The target was an HPt domain-containing protein from Oceanospirillaceae, possibly a single domain of the full protein. Its binding site was a largely helical surface on which hydrophobic side chains lay among basic and polar ones.

Target sequence: MSGFSDIPVWNKADALTRLMNNQNLLDRVTDLYLSSTPCLLDKLKQSVTQNDLSAAQSEAHTLKGASGNIGAEQMMALFAAIEAAAKEQHEDEIQSLVEQLDSMYQTLEHELRQ

Starting design, a 93-residue minibinder: NDLKEVLKYLEEAAENEKDPEKMEEALEKAYNRIDDFLDRAREEGEASEEEIKLYNYLDAAITLILAELKSGDFEALREDLKEAIKKIEKFLQ

Predicted starting complex, target first:
Amino acid sequence: MSGFSDIPVWNKADALTRLMNNQNLLDRVTDLYLSSTPCLLDKLKQSVTQNDLSAAQSEAHTLKGASGNIGAEQMMALFAAIEAAAKEQHEDEIQSLVEQLDSMYQTLEHELRQ
Amino acid sequence: NDLKEVLKYLEEAAENEKDPEKMEEALEKAYNRIDDFLDRAREEGEASEEEIKLYNYLDAAITLILAELKSGDFEALREDLKEAIKKIEKFLQ
Repeated sequence: MSGFSDIPVWNKADALTRLMNNQNLLDRVTDLYLSSTPCLLDKLKQSVTQNDLSAAQSEAHTLKGASGNIGAEQMMALFAAIEAAAKEQHEDEIQSLVEQLDSMYQTLEHELRQ
Repeated sequence: NDLKEVLKYLEEAAENEKDPEKMEEALEKAYNRIDDFLDRAREEGEASEEEIKLYNYLDAAITLILAELKSGDFEALREDLKEAIKKIEKFLQ
């Protein structure tokens, strides 16, 4: 749980810049992120529980991109680590990272909904 | 180049408004090309800042468009797809 604390939970200004200063688009993909991510997190956890590391890698990659689109840098870093660990088949590392998902997502969700 | 192929796939999606499966297939091809570009740009550092910003925009826009397709919000889909095509065309001028 200590590896990500130095990374911003949400870098709103960078997110806006990345999307060509399109506030409407940022708002809409943020809403999409909030509505879709709980289901995607459950799919990722299920893939890890089933030891389907190819699916876990793909699902982490998708979540990494979605997090980047909204400037959720801490979650982006977490999913990047899960993606890399799944690619390398580092099962203990994957489990350790997946255990952090709910608490880190809850923190982000709180910030996004304000 | 990659951007011309993305444009081609987005235009294919626009041409298949009445066939959601063909729209989805074209949109996924566009998305995969964008994803590949961004992965390479992070690793190799070849792309300009303006090119990276356009691809970041396209990544987000197509993600939204695919969700609109699944929810059946075809009016929003049409508007967002038209805007994405327009931005690519302006960049290529």

The site included target L19, M20, L25 and L32, together with R18, R28, H61, K64 and N69. Helix 3 of the starting design lay across it, with helices 2 and 4 contributing at the sides. All structures were computed, and every change in binding described here was predicted rather than measured. Each mutant was built on, and compared with, the best design up to that point, called the working design.

Binder mutation A67→D, in helix 3, left predicted binding about the same. Aspartate rested against target L32 as alanine had, and binder A60 picked up a contact with target L25. The tolerance of a charge beside a leucine suggested a partly exposed position. The starting design was retained.

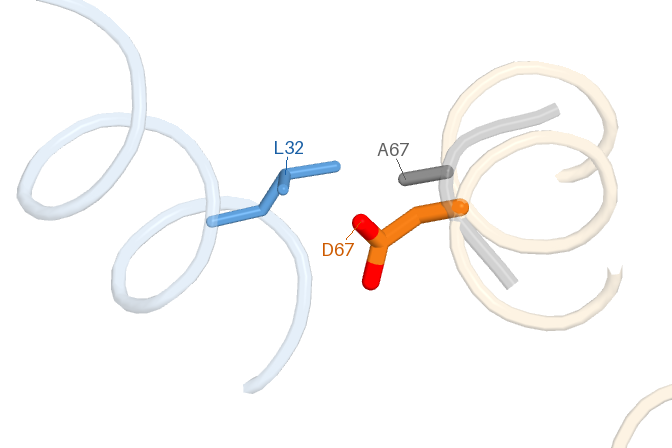
Binder A67→D beside target L32, with the old side chain in gray, the new one in orange and target residues in blue. Each close-up shows one of several predicted models, with close polar atoms joined by dashes; the text follows the consensus of the predictions, so the two can differ.

The double mutant Y57→V and A61→F, both in binder helix 3, was superior by the score. Y57 had lain against target M20 and L25, whereas the smaller valine met L19 and M20. Phenylalanine at 61 packed against target L25, which alanine had only grazed. Binder K53 also reached target T17 and M20, and binder A60 exchanged target L19 and N69 for L25. The pair may have fitted the hydrophobic patch better by redistributing bulk, although neither mutation was tested alone. This mutant became the working design.

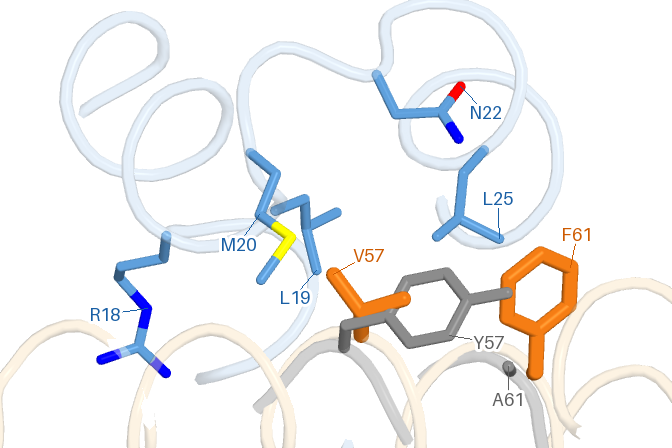
Binder Y57→V and A61→F with target R18, L19, M20, N22 and L25.

Binder A67→D, repeated in the new background, again ranked about level. Both side chains touched target L32, and the carboxylate found no polar partner. Alanine was kept.

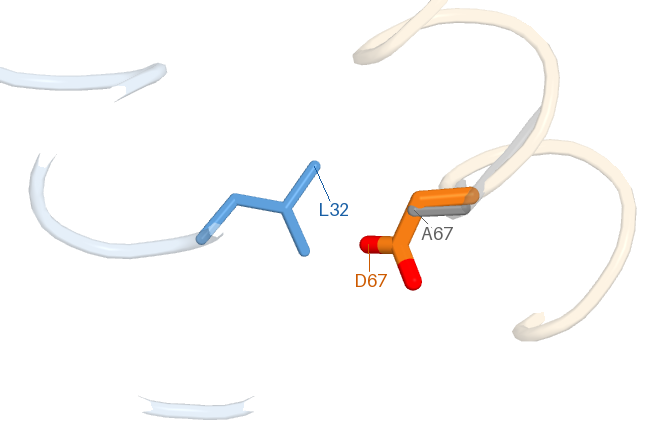
Binder A67→D next to target L32.

With E50→D and L64→F in binder helix 3, predicted affinity fell sharply. E50 had only brushed target M20, and aspartate made no lasting contact. L64 had sat against target R28, V29 and L32, while phenylalanine kept the first two and traded L32 for L25. Nearby packing also shifted: binder L54 met target M20, V57 met L25, and T63 replaced A67 against L32. An aromatic ring too bulky for this central position was a plausible cause, but the two mutations were not separated. Both were discarded.

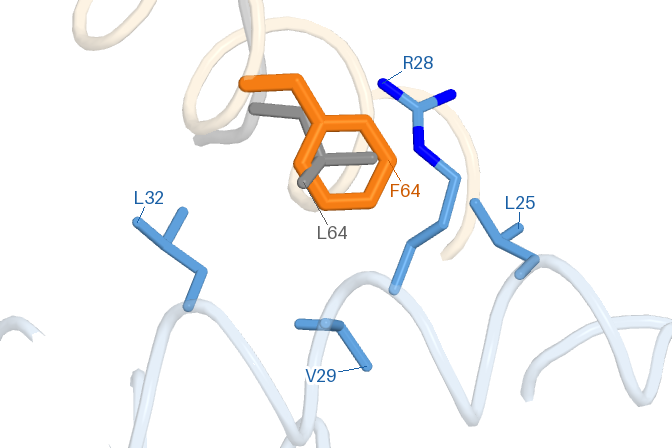
Binder L64→F among target L25, R28, V29 and L32.

The R42→I mutant, in binder helix 2, was essentially unchanged by the score. Arginine had placed a positive charge near target R18 and K64, and isoleucine had no persistent contact with the target. Removing the apparent repulsion brought no benefit, perhaps because solvent already screened these flexible side chains. R42 remained.

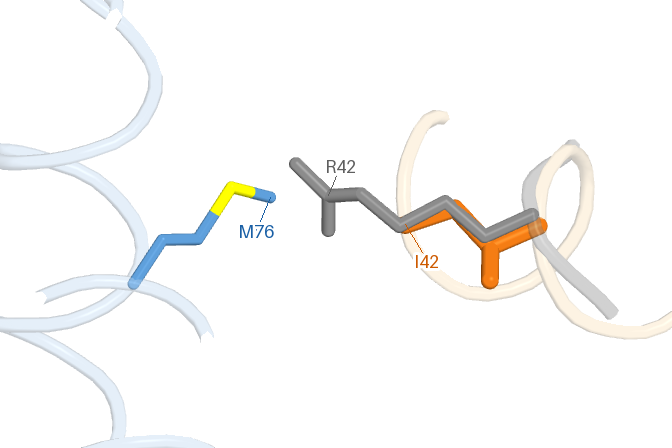
Binder R42→I shown with target M76.

Predicted binding was weaker after E68→K in binder helix 3. Glutamate had formed a salt bridge with target R28, and lysine put a positive charge beside that same arginine. Turning attraction into repulsion probably accounted for the loss, which a new contact between binder K53 and target R18 did not offset. E68 was kept.

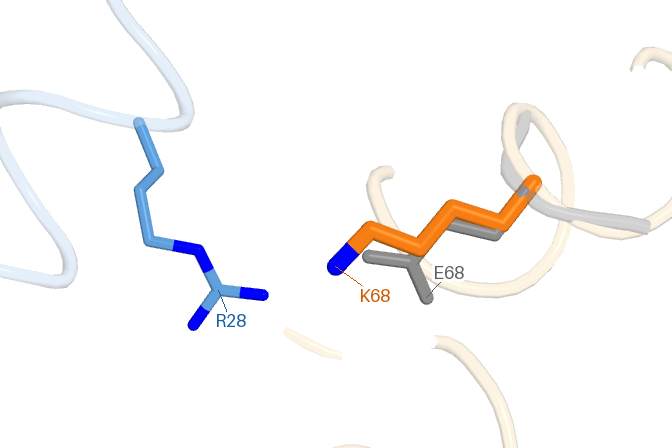
Binder E68→K beside target R28.

Combining D39→Q in binder helix 2 with A60→V in helix 3 gave no appreciable change in predicted affinity. D39 had been at the fringe of target H61, and glutamine formed no stable contact. Valine extended the reach of position 60 from target L25 to L19, V29 and N69 as well. Binder K53 gained target R18, but binder L64 lost target V29, so the added packing may have partly displaced existing packing. Neither mutation was carried forward.

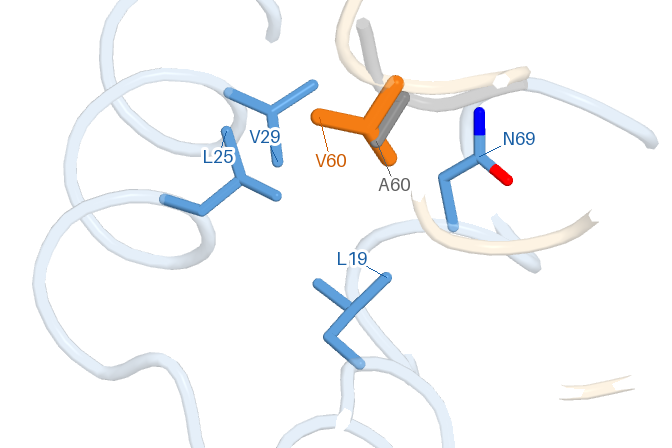
Binder A60→V among target L19, L25, V29 and N69.

Binder K53→R, in helix 3, ranked about the same as the working design. Lysine had lain along target T17 and M20, and arginine retained only M20. Either long side chain could offer methylene groups to the methionine, and the threonine contact appeared to matter little. Lysine stayed.

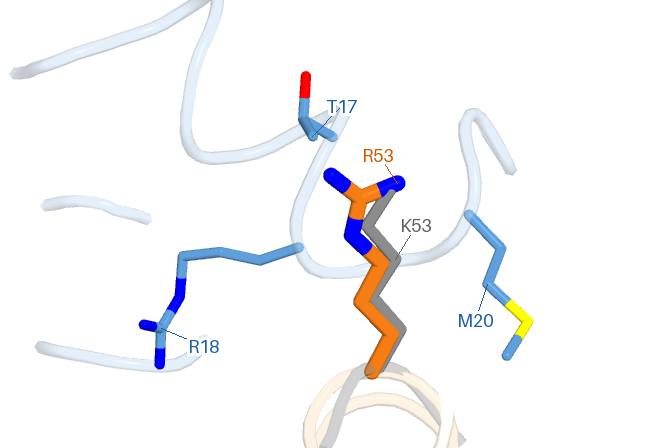
Binder K53→R with target T17, R18 and M20.

On its own, binder A60→V also left predicted binding level. Valine again touched target L19, L25, V29 and N69, and binder K53 again met target R18. However, binder L64 lost its packing with target V29 and L32, and binder D35 lost its packing with target H61. The branched side chain seemed to gain local contact at its neighbors' expense, and it was not adopted.

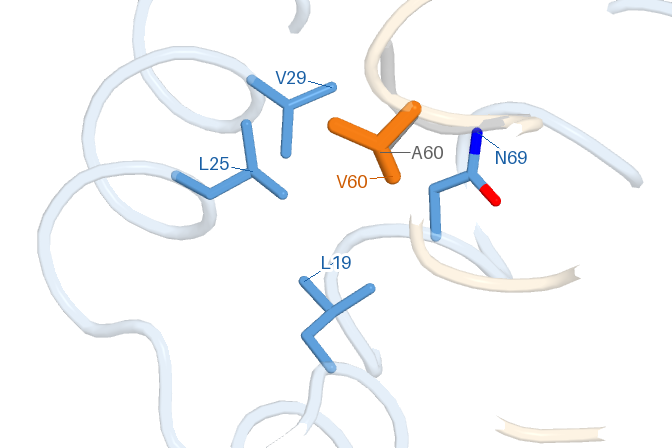
Binder A60→V as a single mutation, with target L19, L25, V29 and N69.

N56→F, in binder helix 3, made little difference to predicted affinity. Phenylalanine leaned on target R18 as asparagine had, and binder K53 joined it there. Aromatic rings can stack favorably on arginine, but no net advantage appeared here. The working design was unchanged.

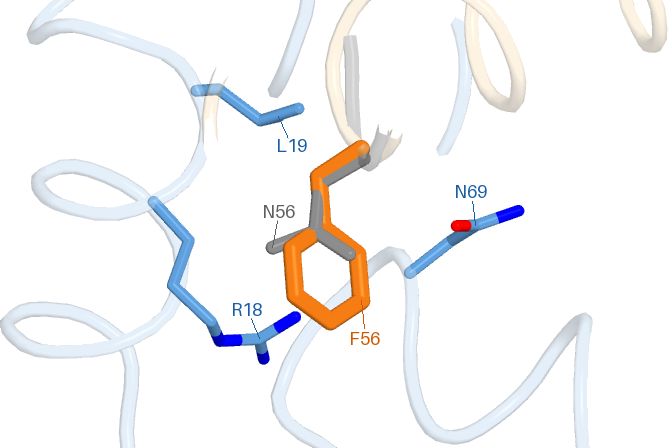
Binder N56→F near target R18, L19 and N69.

The D35→Q mutant, in binder helix 2, was expected to be a weaker binder. Aspartate had hydrogen-bonded to target H61 and packed against it, whereas the longer, neutral glutamine only skimmed H61 and G65. Binder L64 also lost contact with target L32. The short carboxylate probably had the reach and chemistry that suited the histidine ring, and D35 was retained.

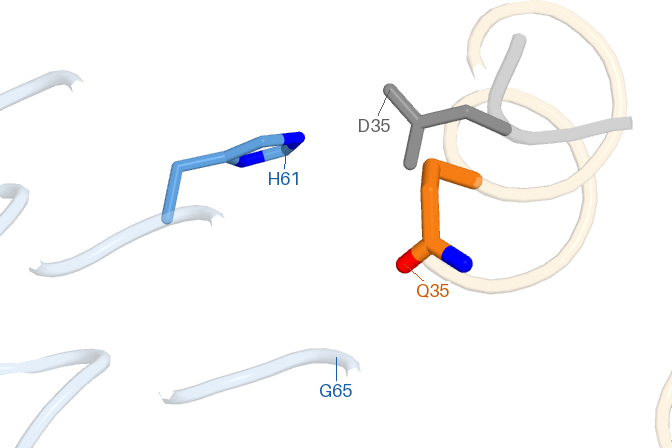
Binder D35→Q with target H61 and G65.

D80→Y, in binder helix 4, was inferior by the score. The salt bridge from aspartate to target R28 gave way to a marginal contact with tyrosine, and the bridge from binder E68 to R28 disappeared too. The arginine was thus left without its acidic partners, a likely reason for the decline. The mutation was dropped.

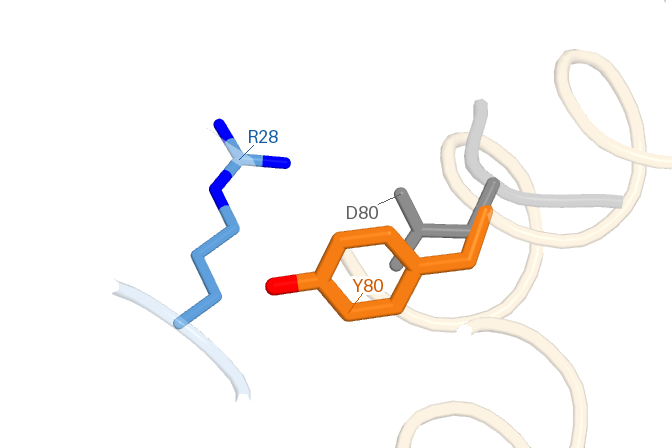
Binder D80→Y beside target R28.

Predicted affinity rose with N56→S in binder helix 3. Serine still contacted target R18, while binder K53 moved from target T17 to R18. A smaller side chain may have let the arginine settle more comfortably, a benefit that neither asparagine nor phenylalanine would offer. The contacts alone did not explain the gain, since K53 had also met R18 in mutants that did not improve. This mutant became the working design.

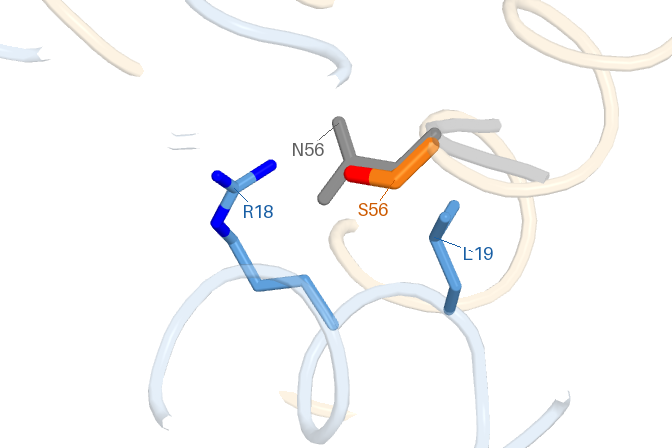
Binder N56→S near target R18 and L19.

Binder D80→V ranked far worse. Valine could not replace the salt bridge to target R28 and scarcely reached the arginine. Together with the tyrosine result, this pointed to a need for negative charge at position 80, although the contacts did not show why the loss with valine was so large. D80 was kept.

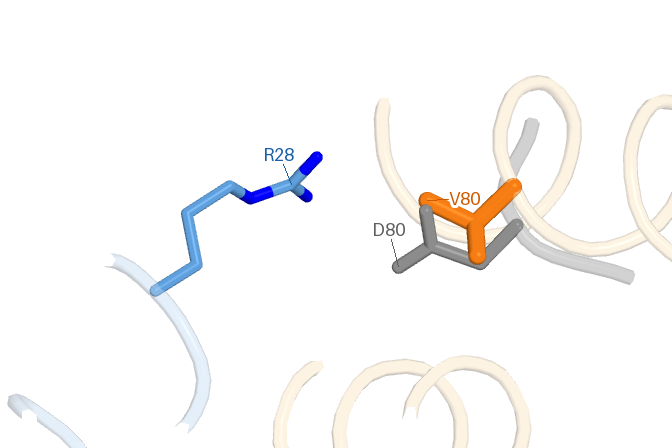
Binder D80→V beside target R28.

L54→I, in binder helix 3, was neutral by the score. Isoleucine packed against target M20, which leucine had hardly reached, and binder I52 came into contact with target R18. These additions at the edge of the interface apparently contributed little, and leucine remained.

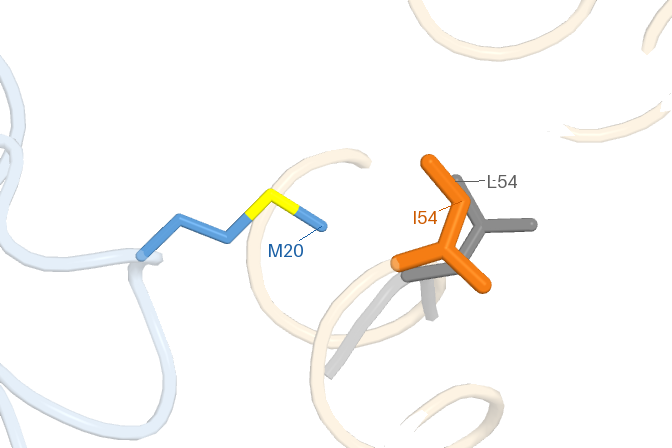
Binder L54→I next to target M20.

Predicted binding was much weaker for A60→L with L64→Q, both in binder helix 3. In the working design, A60 had contacted target L25, and L64 had contacted target R28 and V29. The mutant could not be placed reliably on the target, so no new contacts could be assigned. Leucine may have crowded position 60, and glutamine may have brought a polar amide into hydrophobic packing, but their separate effects were unknown. Both were discarded.

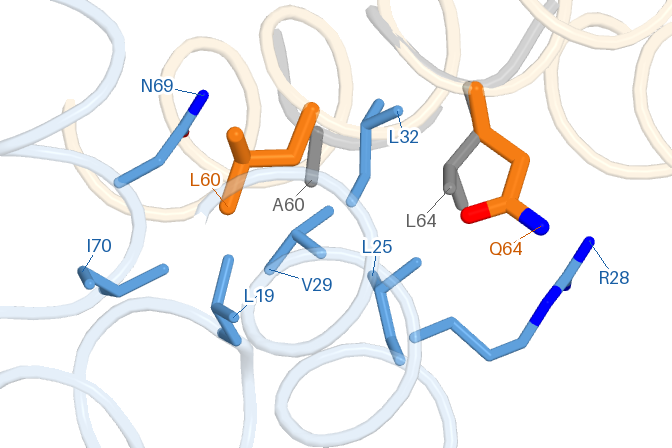
Binder A60→L and L64→Q laid onto the earlier design's pose, with target L19, L25, R28, V29, L32, N69 and I70.

The pair K53→N in binder helix 3 and E83→Q in helix 4 produced no clear shift in predicted affinity. Asparagine preserved the lysine's contacts with target R18 and M20, and neither residue at 83 engaged the target consistently. A hydrogen bond appeared between binder T63 and target N69 without improving the ranking. The pair was not retained.

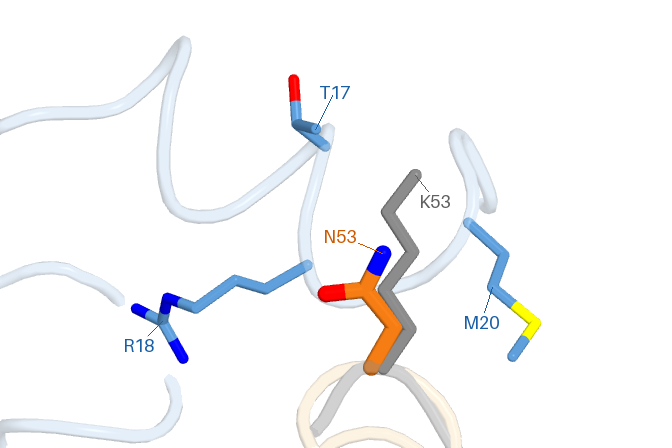
Binder K53→N, from the mutant also carrying E83→Q, with target T17, R18 and M20.

K53→N combined with Q93→S, at the binder's C-terminus, likewise ranked about even. Position 93 made no sustained contact in either form. Asparagine kept the packing with target R18 and M20 and added a hydrogen bond to R18, which also formed a salt bridge with binder E49. These polar interactions may have done little more than replace interactions with water. The working design stood.

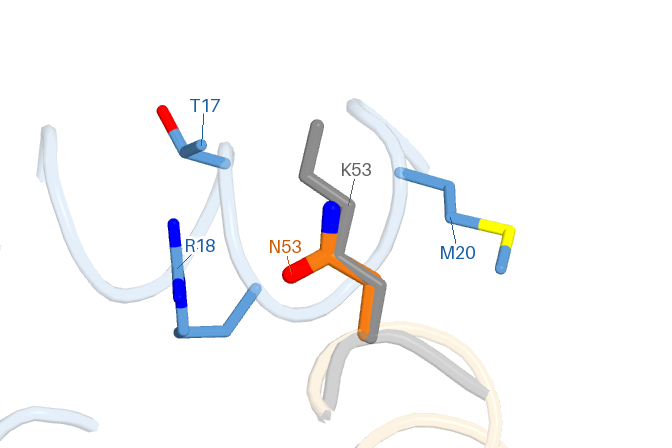
Binder K53→N, from the mutant also carrying Q93→S, with target T17, R18 and M20.

The best design overall carried N56→S, Y57→V and A61→F. It ranked better than the starting design, and its interface was modelled with confidence.

Final design: NDLKEVLKYLEEAAENEKDPEKMEEALEKAYNRIDDFLDRAREEGEASEEEIKLYSVLDAFITLILAELKSGDFEALREDLKEAIKKIEKFLQ

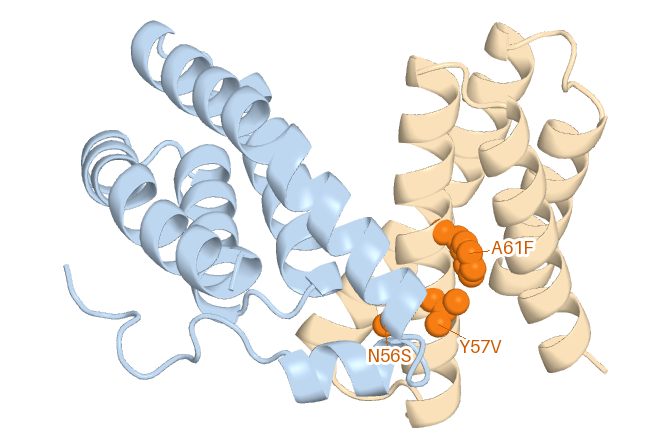
The whole final complex, with the target in pale blue, the binder in pale orange and the side chains that differ from the start as orange spheres.

Taken together, the predictions favored a closely fitted hydrophobic face on binder helix 3. Binder V57 covered target L19 and M20, binder A60 and F61 met target L25, and binder L64 lay against target R28 and V29. Valine at 57 and phenylalanine at 61 were supported as a pair. Position 60 accepted alanine or valine, and leucine was the safest choice at 64, since mutants containing F64, or L60 with Q64, fared far worse. At binder position 56, beside target R18, small serine was preferred to asparagine, while phenylalanine offered nothing.

Around this face, the predictions favored acidic residues at binder positions 68 and 80 to pair with target R28, and aspartate at 35 to hydrogen-bond with target H61. The changes to avoid were a positive charge at 68, an uncharged hydrophobic residue at 80 and lengthening to glutamine at 35. Binder D39 formed a salt bridge with target K64 in the final model, though its earlier replacement alongside A60→V had been neutral. Binder positions 42, 53, 54, 67, 83 and 93 tolerated the substitutions tried, and extra contacts at the rim did not by themselves strengthen predicted binding.